# Mutating a nanobody against a Porphyromonas MmcQ-like protein

Target, an MmcQ-like protein from Porphyromonas: MTDIIQVREFCLSLPEATESFPFDDQTLVFKVMGKIFAIIPLDEEKESVALKSTEEVARKIRERYDSNVIPAPHLNKKYWSRIRLQREIPSALVEQLIKHSYCCVVKKLPKYLIKEYPQLLSVDDEAFDF

Starting nanobody (numbered sequentially, like the target): QVQLVESGGGLVQAGGSLRLSCAASGSISRNNINGWYRQAPGKQRELVATILDSGVTNYADSVKGRFTISRDNAKNTVYLQMNSLKPEDTAVYYCRHRSFYSGSSEDYWGQGTQVTVSS

Backbone model:
């Protein structure tokens, strides 16, 4: 993922993913079953995406990528990181982080939604290679 | 390099309807958002409705259920259908076209069209 257009397209390729502007006209939000898994600010000069992760993954990516991965403002900073879409961040890692965020959200959905939409479990949450 | 031409404003009685049009010409990129904004005298410009290139819409609470935003991609035109109009809907209405792709700035505004709702 090298830009917010590629991030948007990948987010929408995930099962039952939707996009909307629930807060304002400049914050593009991606949800699965009504729960947020990615956020793209559209009016910022520096392109970024906010993603959810486990606490361990958040700590490791922030340490590894320093100023390019920071705690997300206005969100639970323990689990939400803002990833700047820069050359220092590998494209494959951004894709993996999007999948991880989606899976973190899906794991906490009510069981009846997983039963009705089993495709929600088709996305692989692969181990990170730090 | 995008021009926006608004039309459809005018004077209407409360409870009436109007349909605003925003025709875009020039180089239209694929990843875009179109919107309608309004500014009443003495007030700040406010969002009315938006539509993404995907067709996803969003509405201000004050217009939900009364206004509908839509687009005709063949004509590069965005519409605002305004039903059950109230005097408080009186404002200048502006269309906006914005893209999140391009090497050039793609945030364009129309010049506005007046909507006046009489009681």
């Amino acid at each position: 993922m090298t830009d917010i257009i590629q991030v948007r397209e990948f987010c929408l390729s995930l099962p039952e993913a939707t996009e909307s502007f629930p807060f304002d006209d400049q914050t593009l939000v991606f949800k699965v079953m009504g729960k947020i898994f990615a956020i793209i600010p559209l009016d910022e000069e520096k392109e970024s995406v906010a993603l959810k992760s486990t606490e361990e993954v958040a700590r490791k990516i922030r340490e590894r990528y320093d100023s390019n991965v920071i705690p997300a403002p206005h969100l639970n900073k323990k689990y939400w990181s803002r990833i700047r879409l820069q050359r220092e961040i590998p494209s494959a890692l951004v894709e993996q982080l999007i999948k991880h965020s989606y899976c973190c959200v899906v794991k906490k959905l009510p069981k009846y939604l997983i039963k009705e939409y089993p495709q929600l479990l088709s996305v692989d949450d692969e181990a990170f290679d730090f | 390099q995008v021009q926006l031409v608004e039309s459809g404003g005018g004077l209407v009685q409360a409870g009436g309807s109007l349909r605003l049009s925003c025709a875009a010409s020039g180089s239209i990129s694929r990843n875009n958002i179109n919107g309608w904004y309004r500014q009443a005298p003495g007030k700040q410009r406010e969002l009315v409705a938006t539509i993404l290139d995907s067709g996803v819409t969003n509405y201000a609470d004050s217009v939900k259920g009364r206004f509908t935003i839509s687009r005709d991609n063949a004509k590069n035109t965005v519409y605002l259908q305004m039903n059950s109009l109230k005097p408080e809907d009186t404002a200048v209405y502006y269309c906006r076209h914005r893209s999140f792709y391009s090497g050039s700035s793609e945030d364009y505004w129309g010049q506005g069209t007046q909507v006046t709702v009489s009681s």

All structures and effects on binding described here were computed, and none was measured in an experiment.

## Design 1: L52Y+R98K+Y101K

In the starting nanobody, L52 in CDR2 lay against target E19 and F21. In CDR3, R98 hydrogen-bonded to the backbone of target D25, and Y101 grazed target I5. Together, L52Y+R98K+Y101K was expected to reduce affinity sharply. No reliable binding pose emerged, and the loss could not be assigned to one mutation. The starting sequence remained the best design so far.

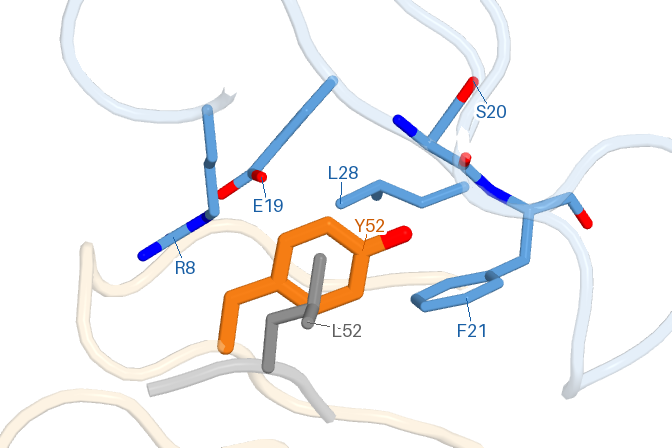
L52Y near target R8, E19 and F21, with the old side chain in gray, the new one in orange and target residues in blue. Each close-up shows one of several predicted models, with close polar atoms joined by dashes; the description keeps to bonds found in a majority of the models.

## Design 2: N58I

N58 in CDR2 made a hydrogen bond to the backbone of target F21. N58I underperformed badly in silico and was dropped. Its placement on the target was uncertain. An isoleucine side chain cannot form hydrogen bonds, so this sequence may have lost an anchor without settling into a replacement contact.

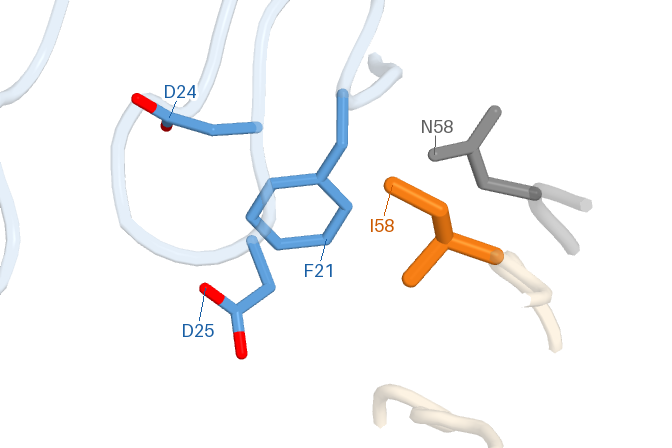
N58I with target F21, D24 and D25.

## Design 3: R98K+Y101R

These mutations replaced the arginine bonded to the target's D25 backbone and the tyrosine skimming its I5. The pair was expected to reduce affinity and was discarded. The complex could not be modelled with confidence. Lysine keeps the charge but lacks arginine's broad hydrogen-bonding group, a possible cause, although Y101R may also have contributed.

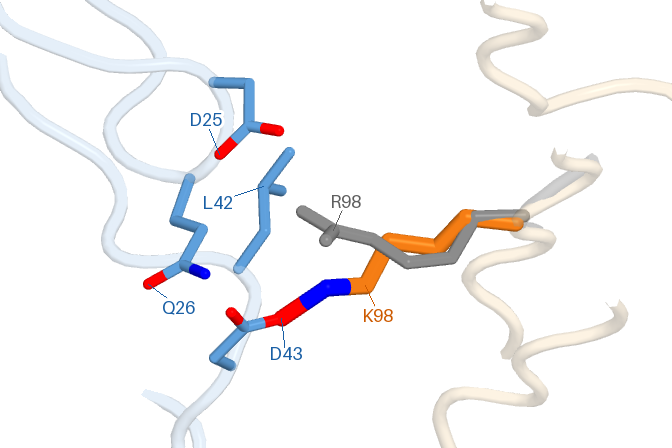
R98K beside target D25, Q26 and L42.

## Design 4: R98S

Here R98, a partner of the target's D25 backbone, was changed alone. R98S underperformed the best design so far by a wide margin in silico. It gave no dependable pose. Serine is uncharged and probably too short to reach this acidic target loop.

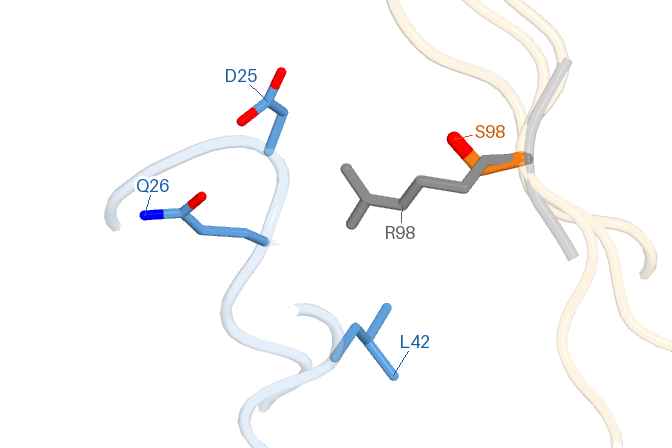
R98S overlaid on the earlier pose, with target D25, Q26 and L42.

## Design 5: L52Y+V56P

Both CDR2 residues rested on target E19, and L52 also touched target F21. L52Y+V56P underperformed in silico and was set aside. The pose was unresolved. Tyrosine might have crowded the target's strand, or proline might have distorted CDR2.

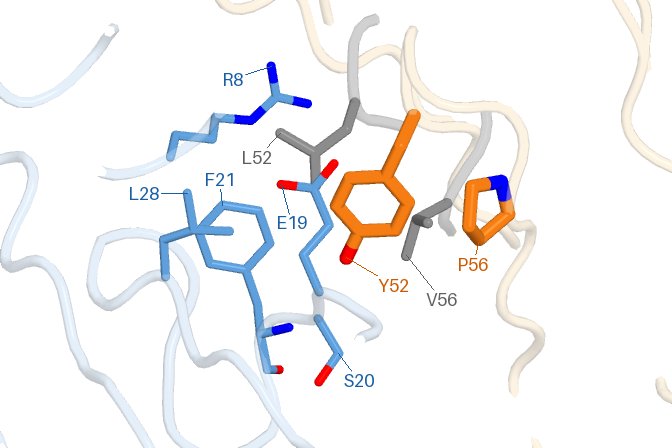
L52Y+V56P near target E19, S20 and F21.

## Design 6: S99A

S99 in CDR3 had no persistent contact with the target. S99A was expected to leave affinity about the same and was not kept. Alanine made no steady contact either, suggesting that the serine hydroxyl mattered little.

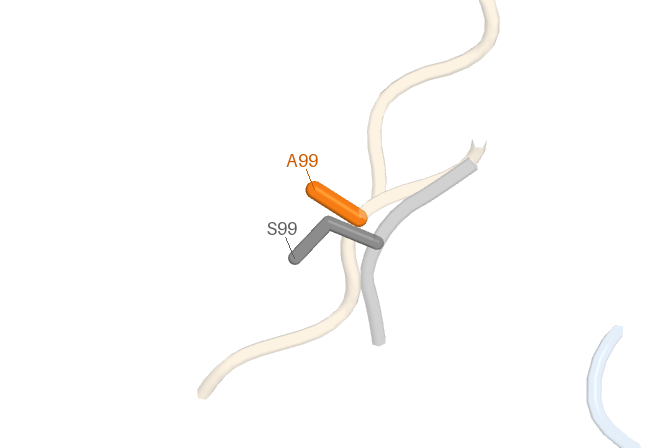
S99A, with no target residue close enough to be drawn.

## Design 7: R98F

This mutation put an aromatic ring in place of the arginine that bonded to the target's D25 backbone. A large drop in affinity was predicted, and R98F was rejected. No convincing pose was found. Phenylalanine offers neither a side-chain hydrogen bond donor nor a positive charge, which likely made it a poor partner for the loop.

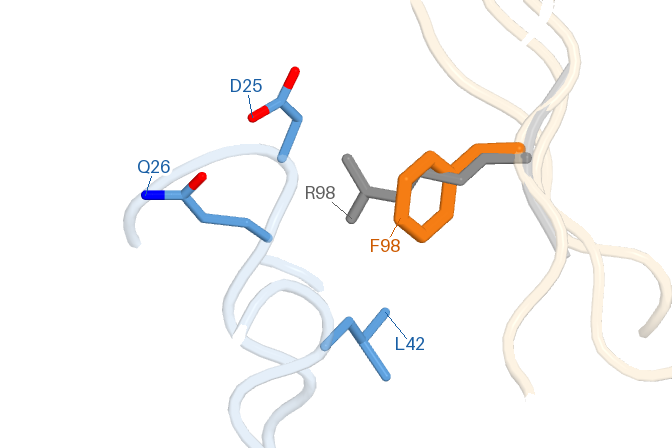
R98F superimposed on the earlier pose, near target D25, Q26 and L42.

## Design 8: Y101D

Y101 in CDR3 only brushed target I5. In silico, Y101D performed on a par with the best design so far, which remained the starting sequence. Aspartate brushed I5 too, and binder R98 gained a hydrogen bond to the backbone of target L42. Tolerance of such different chemistry suggested that position 101 was peripheral.

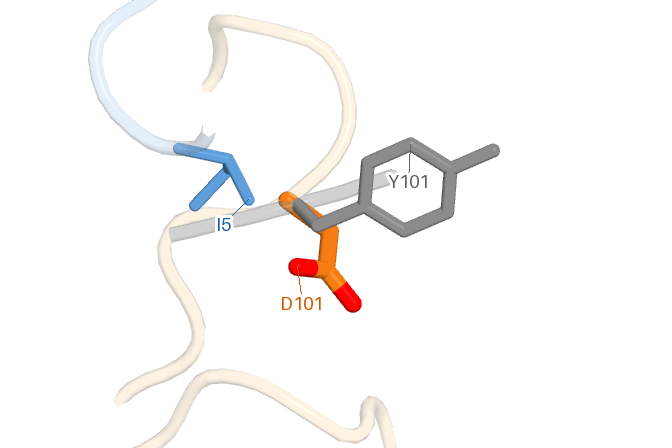
Y101D next to target I5.

## Design 9: N31E+R98N+F100L

N31 in CDR1 touched target I5 and hydrogen-bonded to target R8. R98 held the target's D25 backbone, while F100 in CDR3 nestled against its I5, R8 and L42. The combination was expected to reduce affinity greatly and was abandoned. Its pose was unreliable. Losing R98 may have been enough, given the single mutations there, so little could be learned about the other two.

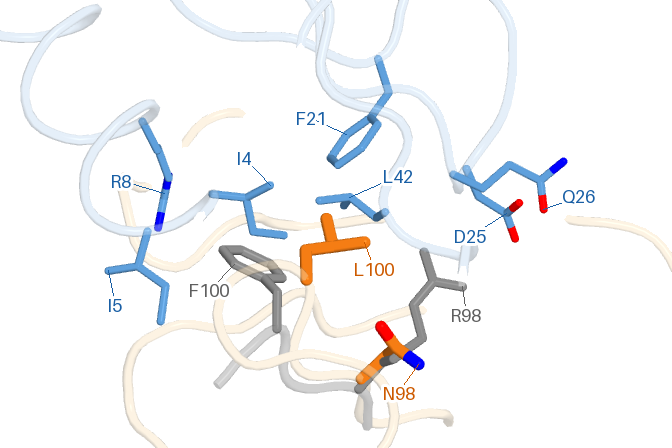
R98N+F100L placed on the earlier pose, with target I5, R8, D25 and L42.

## Design 10: I33Y+F100D

I33 in CDR1 leaned on target F21, and F100 covered target I5, R8 and L42. This design heavily underperformed in silico and went no further. The model could not place it confidently. Aspartate may have been unwelcome beside nonpolar target side chains, and tyrosine may have been too bulky at position 33.

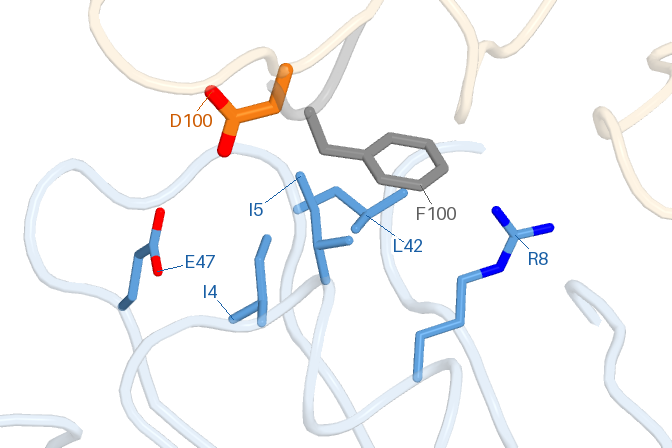
F100D overlaid on the earlier pose, near target I5, R8 and L42.

## Design 11: T50I+N58P+F100Y

T50 in CDR2 lightly touched target F21 and D25, N58 bonded to the F21 backbone, and F100 contacted target I5, R8 and L42. The three mutations were expected to reduce affinity substantially and were not adopted. No trustworthy pose resulted. Proline could have disturbed the binder's strand, but its effect was inseparable from the others.

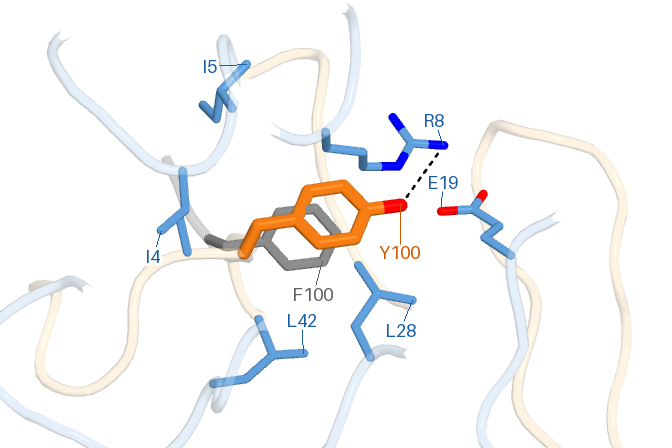
F100Y among target I4, I5, R8 and L42.

## Design 12: N58I+S104G

N58 supplied a hydrogen bond to the target's F21 backbone, whereas S104 in CDR3 had no stable contact. N58I+S104G far outperformed the starting sequence in silico and became the best design so far.

I58 lay against target F21, D24 and D25, and G104 just reached target E47. Binder T50 now pressed against and hydrogen-bonded to target D25, and binder V56 gained contact with target S20. In the binder's framework, Y37 lost its packing against D25, while R96 in CDR3 lost its salt bridge to the same aspartate.

Because N58I alone had fared poorly, its effect evidently depended on S104G. Glycine's flexibility may have let CDR3 adjust so that isoleucine could sit on the target loop. S104G was never tried alone, so its own contribution remained unknown.

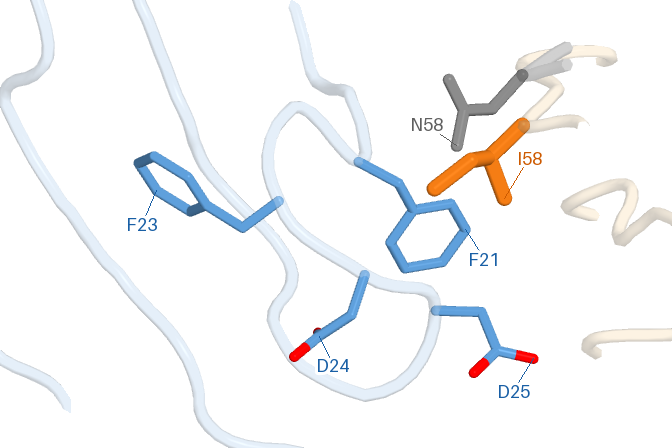
N58I with target F21, F23, D24 and D25.

## Design 13: L52V+Y101F+S102Y

In the N58I+S104G background, L52 contacted target R8, E19 and F21. In CDR3, Y101 grazed target I5 and E47, and S102 grazed E47. A steep reduction in affinity was expected, and the mutations were discarded. The binding geometry was uncertain. Valine may have underfilled the space leucine occupied, though either new aromatic residue could also have interfered.

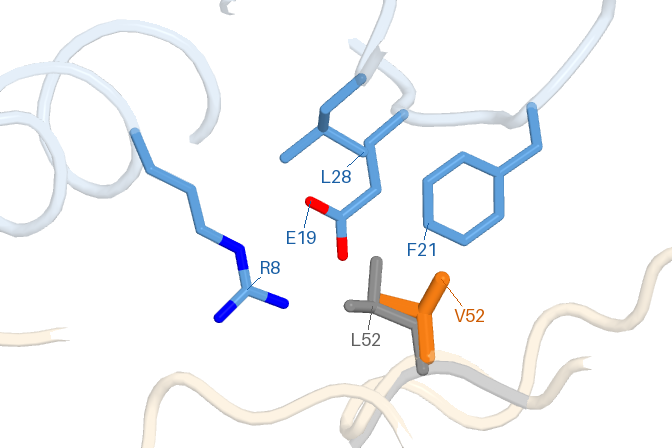
L52V superimposed on the earlier pose, with target R8, E19 and F21.

## Design 14: R98L

R98 now formed a salt bridge with target D25 as well as the backbone hydrogen bond. R98L underperformed severely in silico and was not retained. It yielded no credible pose. Leucine can make neither interaction, which probably explained the loss.

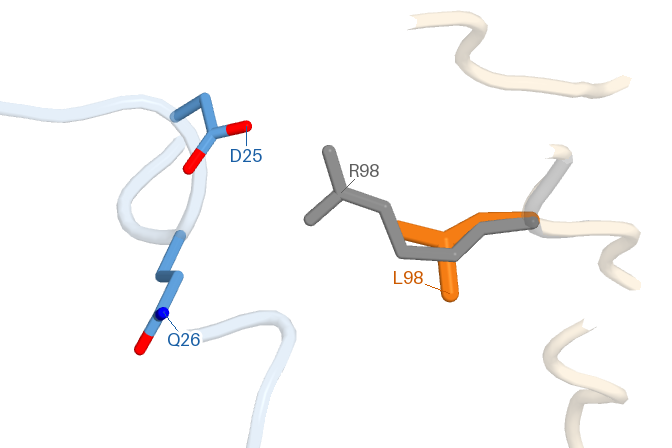
R98L placed on the earlier pose, beside target D25 and Q26.

## Design 15: I33V+L52F

At this stage I33 touched target L42, and L52 sat against target R8, E19 and F21. Against the best design so far, I33V+L52F was expected to reduce affinity sharply, so it was dropped. No pose could be trusted. The rigid ring might not have fitted where leucine did, but this pair alone could not identify the cause.

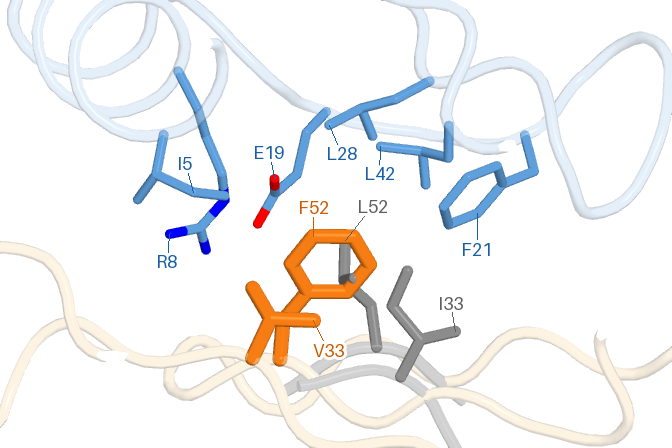
I33V+L52F near target R8, E19, F21 and L42.

## Design 16: R98F

R98F, this time in the N58I+S104G background, replaced the arginine that engaged both the backbone and the carboxylate of target D25. It greatly underperformed in silico and was rejected. The pose was again undetermined, consistent with a need for arginine's charge and hydrogen bonds in both backgrounds.

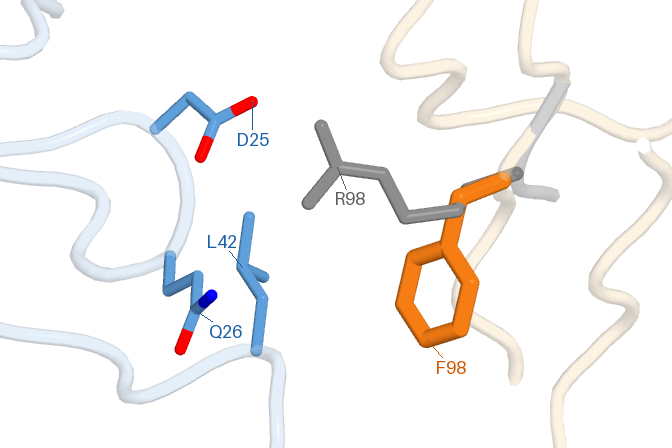
R98F overlaid on the earlier pose, with target D25, Q26 and L42.

## Design 17: I33V

This mutation trimmed one carbon from I33, the CDR1 residue touching target L42. I33V was expected to enhance affinity greatly, and it joined N58I+S104G in the best design so far.

V33 rested on target F21 instead, while binder F100 lost its contacts with target I5 and R8. The smaller side chain may have allowed a better fit, although the contacts did not explain so large a gain. The result also pointed to L52F as the damaging mutation in design 15.

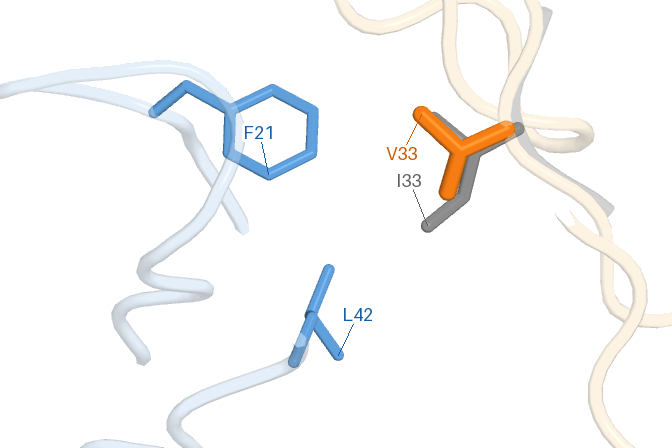
I33V with target F21 and L42.

## Design 18: N31F+N34M+E106A

N31 contacted target I5 and hydrogen-bonded to target R8. Neither N34 in CDR1 nor E106 in CDR3 had a lasting contact. N31F+N34M+E106A outperformed the best design so far in silico, and all three mutations were kept.

F31 gave up the hydrogen bond but spread across target I4, I5, R8 and L28, and binder V56 gained contact with target F21. M34 and A106 still made no steady contact. Covering this largely nonpolar patch with a ring was a plausible source of the gain, but indirect effects from N34M or E106A could not be excluded.

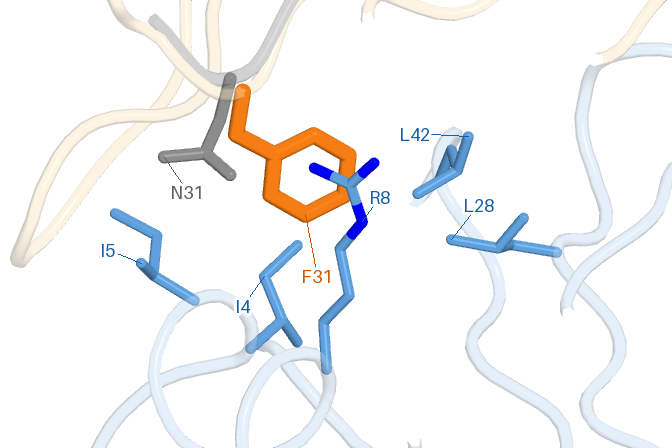
N31F among target I4, I5, R8, L28 and L42.

## The resulting nanobody

The best design overall carried N31F+I33V+N34M+N58I+S104G+E106A. It far outperformed the starting nanobody in silico, and its interface was predicted with confidence.

Final sequence: QVQLVESGGGLVQAGGSLRLSCAASGSISRFNVMGWYRQAPGKQRELVATILDSGVTIYADSVKGRFTISRDNAKNTVYLQMNSLKPEDTAVYYCRHRSFYSGGSADYWGQGTQVTVSS

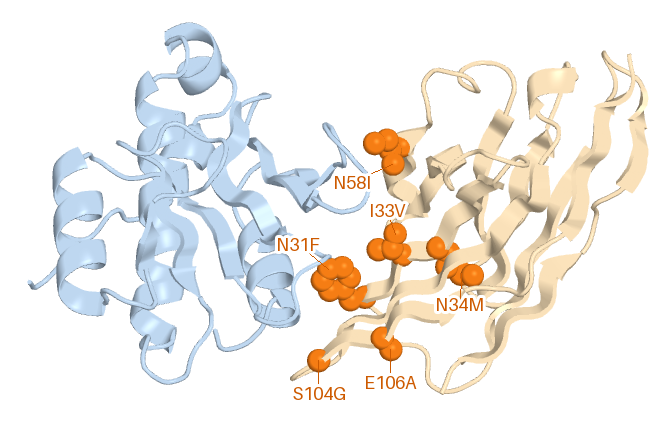
The final complex, with the target in pale blue, the binder in pale orange and the mutated side chains as orange spheres.

## What this target wants from a binder

At the target's acidic loop, the predictions favored arginine at binder position 98, bonded to both the backbone and the side chain of D25. Binder Y37 and T50 added hydrogen bonds to that aspartate, and framework L47 lay against it.

Around target F21, they favored modestly sized aliphatic side chains: binder V33, L52, V56 and I58, the last only in company with G104. Polar partners bordered this cluster, with binder D53 forming a salt bridge to target R8 and binder S54 hydrogen-bonding to target E19.

Near the target's first helix, the preferred design used two aromatic rings, F31 over target I4, I5, R8 and L28, and F100 against target I4 and L42. Binder S102 hydrogen-bonded to nearby target D3. Binder positions 99 and 101 appeared more forgiving, tolerating alanine and aspartate respectively in the starting sequence.

The predictions argued most clearly against replacing binder R98, placing phenylalanine at position 52, or introducing N58I alone. Other changes to L52, changes to F100, tyrosine at 33 and proline in CDR2 also accompanied predicted losses, though only in combinations that left their individual effects uncertain.